Scientist: The starting design is a 79-residue minibinder against methylated-DNA--[protein]-cysteine S-methyltransferase from Anatilimnocola.

Target sequence: MTLLKSRPARGSKQNARQIKRNAQPAVEPERCTVFSTELGWILVSWQGDALTLISFGHASPAAAAQRGTTEPVEADEAPKWIKQLSGQIQRFSQGKQVDWGKVPLQWPSRTAFQQKVQEACRQIPRGQVRSYGELAAAVGAPGAARAVGSVMRTNRFPLIIPCHRVVASGGNLGGFSCPQGIDVKQKLLALEGVQLRTKGK

Starting binder: SLREEMADVLEEALRRGVATREHRRRLAELIDEAQRQGELTDDELTQLVYLAGGSGLFESPDPERARREAREIIRELRR

How does the binder sit?

Colleague: All the structures and outcomes here are computed, and none has been checked by experiment. On the binder's second helix, Ala28, Ile31 and Asp32 gather around target Thr111, with Asp32 also reaching Ala112. On its third helix, Leu45, Thr46, Val49 and Tyr50 lie across a helical surface that includes target Phe113, Ala147, Val151 and Thr154. Salt bridges join binder Asp43 to target Arg146 and binder Glu59 to target Arg156. This design is the template until a variant improves on it and takes over.

Scientist: What does the first trial, Y50F, do?

Colleague: It is expected to give a weaker binder. Binder Tyr50 rests against target Arg153 and Thr154, whereas the variant has no reliably predicted pose. Phenylalanine keeps the ring and removes only the hydroxyl, which suggests that the hydroxyl is useful beside these polar residues.

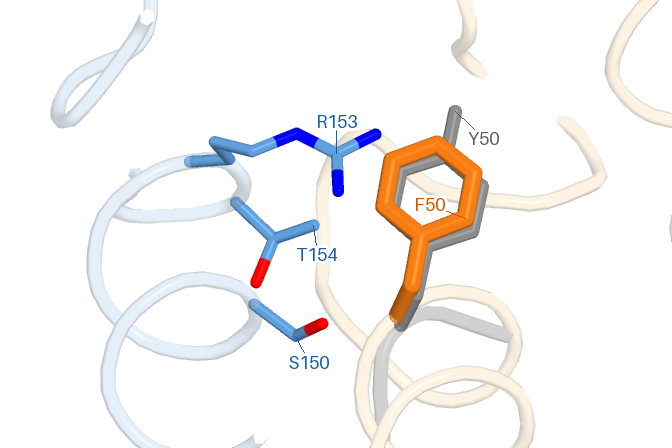
Y50F with target Ser150, Arg153 and Thr154, showing the old side chain in gray, the new in orange and the target's residues in blue. Dashes in these pictures mark polar contacts in a single prediction; the discussion ignores those that don't recur across predictions.

Scientist: And Y50L, at the same position?

Colleague: A far weaker binder is expected, and its placement on the target is uncertain. Leucine is hydrophobic but shorter and branched, so it probably cannot replace the flat face that tyrosine offers target Arg153.

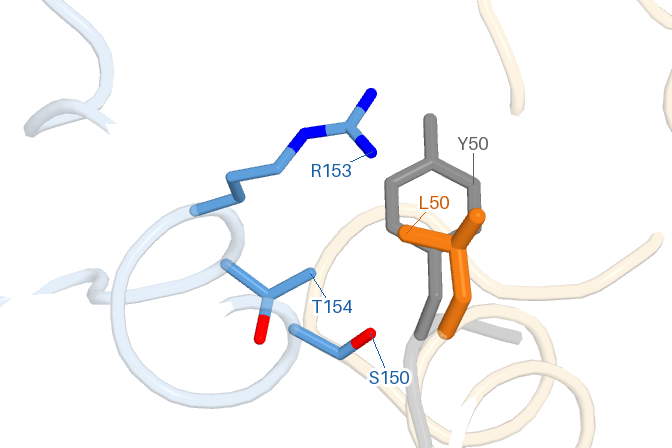
Y50L beside target Ser150, Arg153 and Thr154.

Scientist: What about G53V, in the loop after the binder's third helix?

Colleague: That variant is expected to be a much weaker binder. Gly53 only grazes target Gln114 and Thr154. Valine may crowd that space or resist a backbone turn that glycine allows, but there is no dependable pose to tell which.

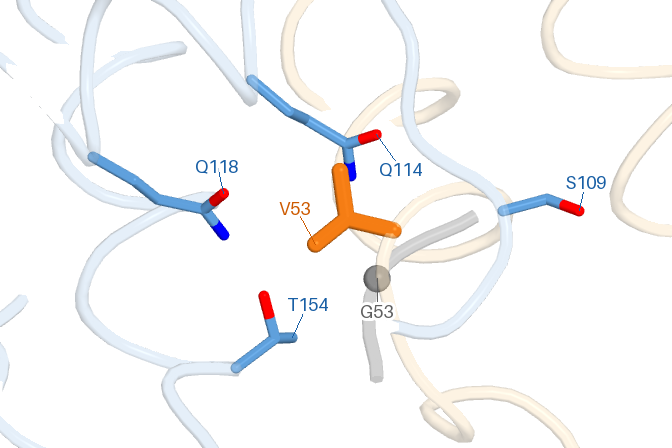
G53V laid onto the template's pose, with target Ser109, Gln114, Gln118 and Thr154.

Scientist: How does A28Q fare on the second helix?

Colleague: The expectation is a far weaker binder. The small methyl group of binder Ala28 fits against target Thr111, and with glutamine the complex is no longer convincingly modelled. A long polar side chain may simply lack room there.

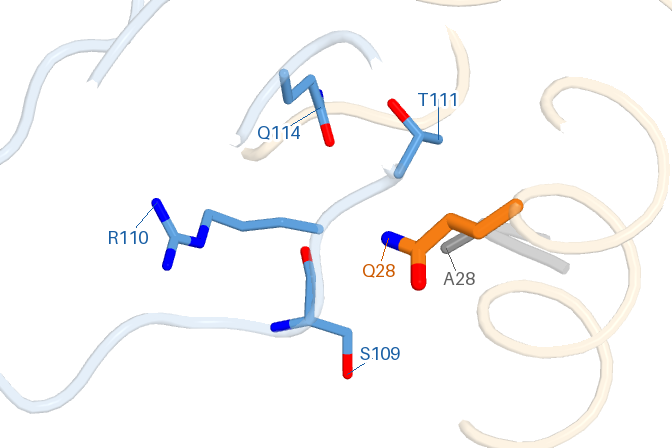
A28Q near target Ser109, Arg110, Thr111 and Gln114.

Scientist: What happens with Y50W?

Colleague: It is expected to be a much weaker binder, with no clear docking position. Tryptophan is aromatic and can donate a hydrogen bond, so those properties alone seem insufficient. The surface at target Arg153 and Thr154 may suit tyrosine's particular shape.

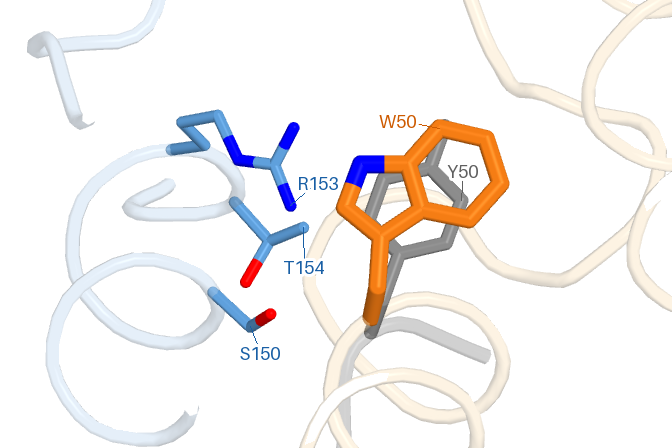
Y50W alongside target Ser150, Arg153 and Thr154.

Scientist: And E39L, in the loop between the binder's second and third helices?

Colleague: This one is expected to be a stronger binder, so E39L joins the template. Neither glutamate nor leucine keeps a consistent contact with the target, and the interface doesn't explain the gain. An effect on the binder's own loop or overall charge is possible.

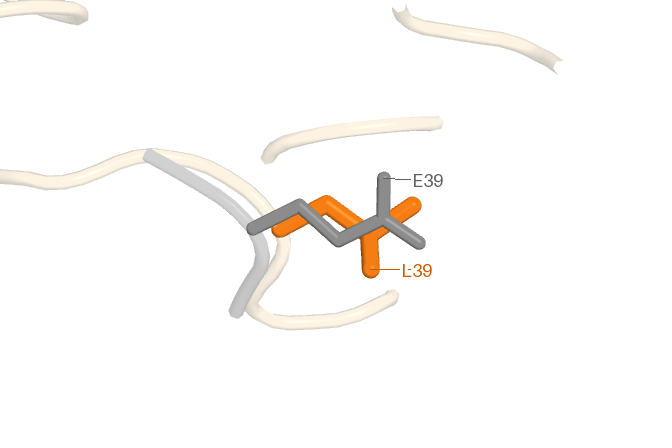
E39L, with no target residue near enough to be drawn.

Scientist: On that template, what does Y50R do?

Colleague: It is expected to make a far weaker binder, one that cannot be placed with confidence. The ring that lay against target Arg153 and Thr154 becomes a flexible, positive chain. Repulsion from Arg153 could contribute, though the neutral replacements suggest that losing tyrosine is costly in itself.

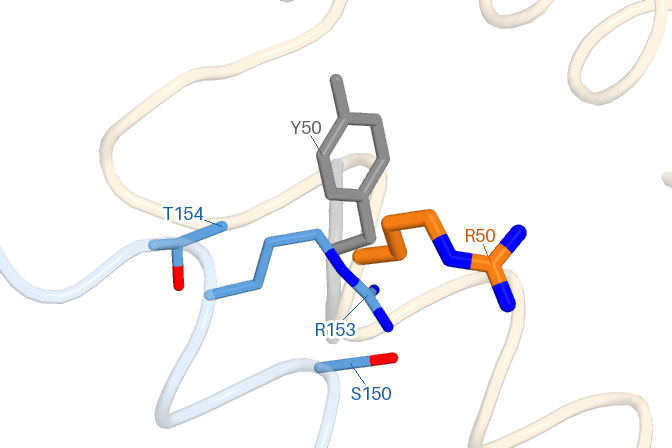
Y50R with target Ser150, Arg153 and Thr154.

Scientist: How about L45F, on the third helix?

Colleague: A much weaker binder is expected. Binder Leu45 makes a hydrophobic contact with target Ala147, while the variant finds no trustworthy pose. Phenylalanine is hydrophobic too, so its larger, rigid ring is the likely difficulty.

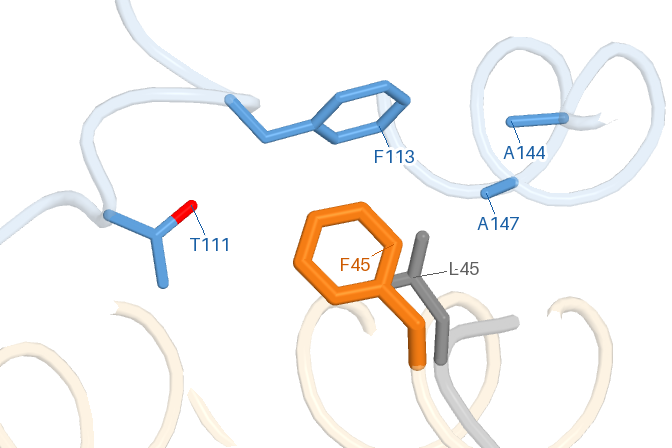
L45F laid onto the template's pose, with target Thr111, Phe113, Ala144 and Ala147.

Scientist: What comes of R65L, on the fourth helix?

Colleague: The variant is expected to be a far weaker binder. Binder Arg65 sits close to target Arg153, so removing its positive charge might look helpful, yet the pose becomes uncertain. That contact doesn't account for the result.

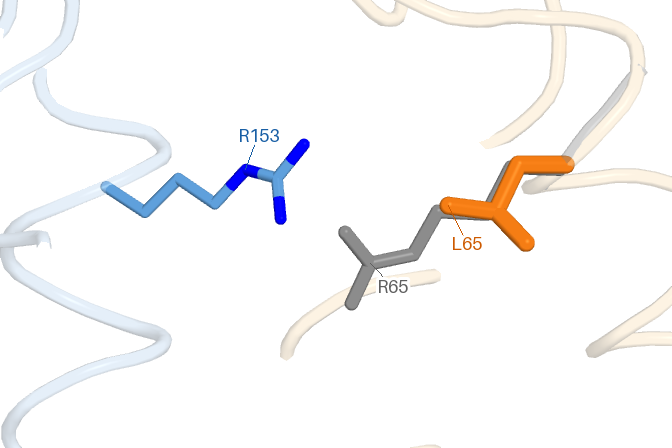
R65L laid onto the template's pose, with target Arg153.

Scientist: And the mutation A28S?

Colleague: It is expected to be a weaker binder. Serine still lies against target Thr111, as alanine does, but elsewhere binder Tyr50 loses its packing with target Arg153. Since glutamine costs more, I infer that position 28 favors a small side chain, preferably a nonpolar one.

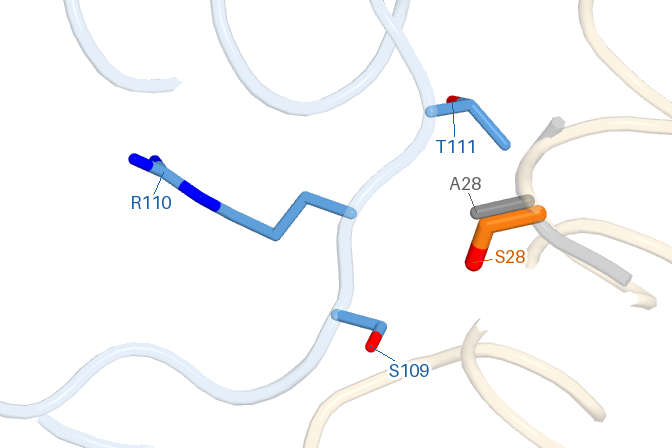
A28S beside target Ser109, Arg110 and Thr111.

Scientist: What does D32H do, a turn further along that helix?

Colleague: Here the expectation is a much weaker binder. Binder Asp32 nestles against target Thr111 and Ala112 and hydrogen-bonds to the Ala112 backbone. A carboxylate suits the exposed backbone NH groups at the start of a helix. Bulkier, mostly neutral histidine probably cannot copy that arrangement, and it yields no reliable pose.

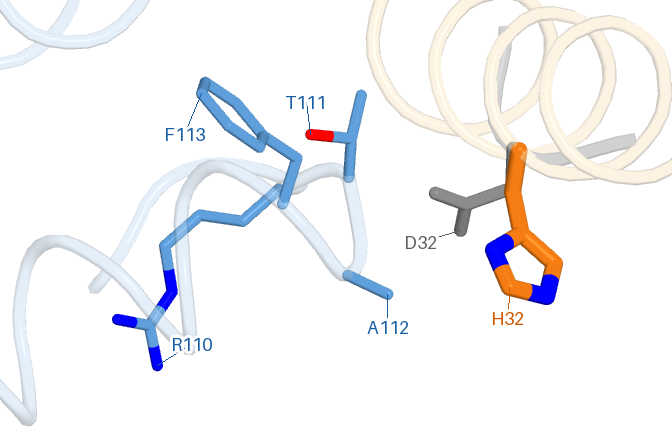
D32H laid onto the template's pose, with target Arg110, Thr111, Ala112 and Phe113.

Scientist: How does R65E turn out?

Colleague: A far weaker binder is expected, with its position unresolved. Glutamate could in principle attract target Arg153, so simple charge pairing doesn't explain this. Both removing and reversing the charge fare badly, which may mean that Arg65 supports the binder's own structure.

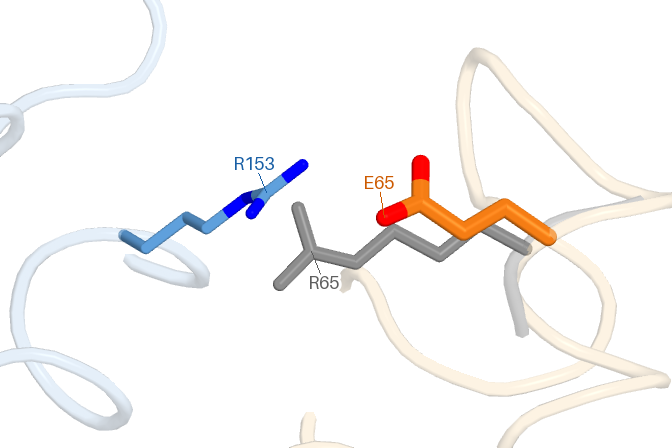
R65E laid onto the template's pose, with target Arg153.

Scientist: What about D32S?

Colleague: It is expected to be a much weaker binder, and no well-defined complex emerges. Serine can hydrogen-bond, but it is uncharged and may be too short to reach the backbone of target Ala112. Together with histidine, it suggests that aspartate's length and charge matter beyond mere polarity.

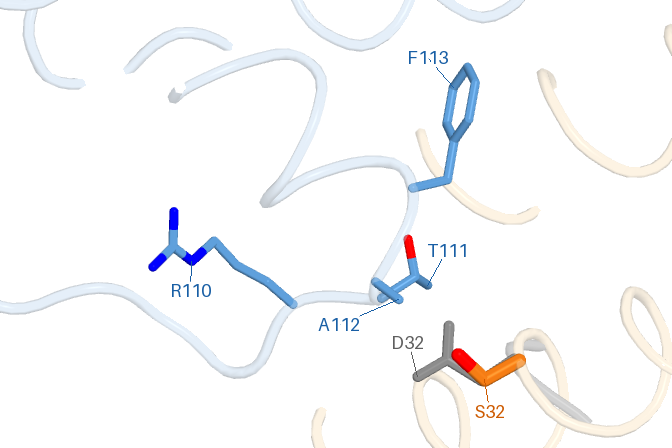
D32S laid onto the template's pose, with target Arg110, Thr111, Ala112 and Phe113.

Scientist: And T46N, on the third helix?

Colleague: That mutation is expected to give a far weaker binder. Binder Thr46 presses against target Arg146 and Ala147 and hydrogen-bonds to the Ala147 backbone, while its own backbone bonds to target Ser150. Asparagine leaves the pose in doubt, perhaps because it lacks threonine's compact pairing of a hydroxyl for bonding and a methyl for packing.

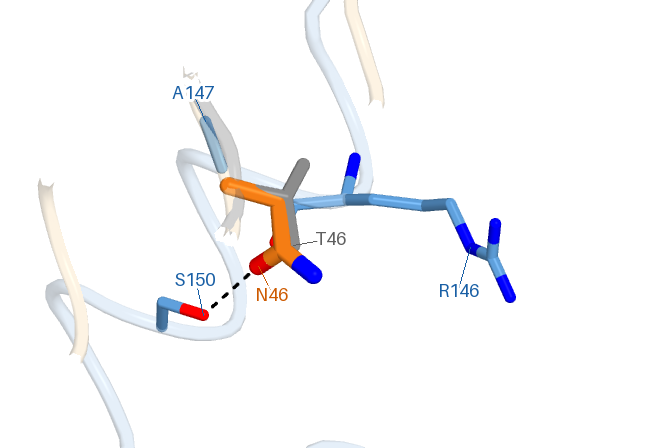
T46N with target Arg146, Ala147 and Ser150.

Scientist: What happens with S55E, in the loop after that helix?

Colleague: A stronger binder is expected, and the template now carries S55E along with E39L. Binder Ser55 only brushes target Thr154 and Arg156, whereas the longer, negative glutamate forms a salt bridge with target Arg67. Binder Gly54 also gains a backbone-to-backbone hydrogen bond with target Thr154, so the charge pair may help seat the loop.

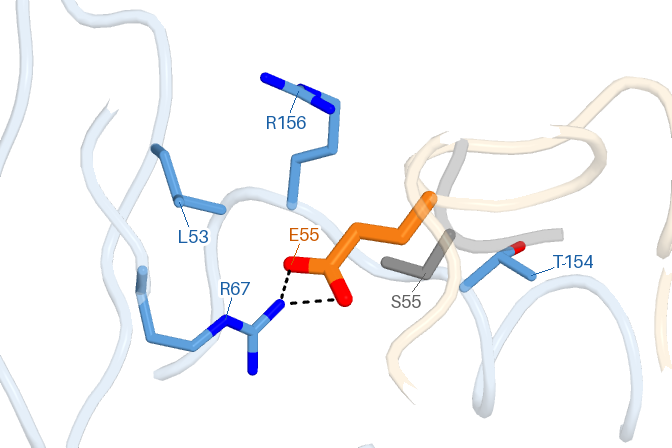
S55E among target Leu53, Arg67, Thr154 and Arg156.

Scientist: How does A52L fare on the third helix?

Colleague: It is expected to be a stronger binder and becomes the template. Binder Ala52 makes only glancing contact with target Gln114. Leucine also reaches target Ser109, Arg110 and Thr111, all lightly, while binder Ala28 loses its packing against Thr111. Leucine may fill some spare space, though such faint contacts don't fully explain the gain.

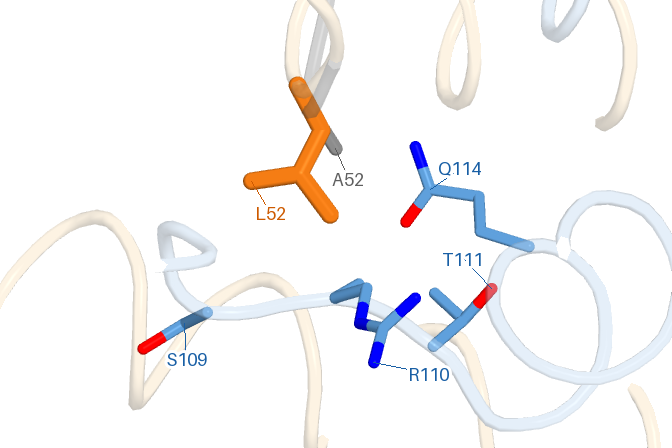
A52L near target Ser109, Arg110, Thr111 and Gln114.

Scientist: Which design is best overall?

Colleague: The one combining E39L, A52L and S55E. It is expected to be a far stronger binder than the start, and its interface is confidently predicted.

Final binder: SLREEMADVLEEALRRGVATREHRRRLAELIDEAQRQGLLTDDELTQLVYLLGGEGLFESPDPERARREAREIIRELRR

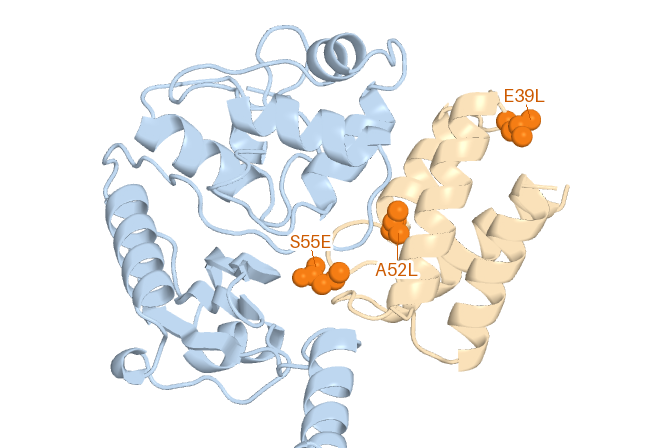
The whole final complex, with the target pale blue, the binder pale orange and the side chains changed by E39L, A52L and S55E as orange spheres.

Scientist: So what does this target want from a binder?

Colleague: The predictions favor a closely fitted third helix: Leu45 against target Ala147, Thr46 bonding to that residue's backbone, hydrophobic Val49 against target Phe113, Gln114, Ser150 and Val151, and Tyr50 across target Arg153 and Thr154. On the second helix they favor Asp32 at the backbone of target Ala112, Ile31 on target Thr111, and a small Ala28, which ends up against target Ser109 and Arg110.

Around that core, acidic side chains meet target arginines, binder Asp43 pairing with Arg146 and binder Glu55 with Arg67, although the initial bridge from binder Glu59 to target Arg156 is absent in the final design. Leucine is favored at binder positions 39 and 52, for less clear reasons. Binder Ile31, Asp43 and Val49 are never varied, so their case rests on modelled contacts alone.

On the binder, the predictions argue against adding bulk at Ala28, Leu45 or Gly53, against swapping Asp32, Thr46 or Tyr50 even for similar residues, and against replacing Arg65 merely because it sits near a like charge.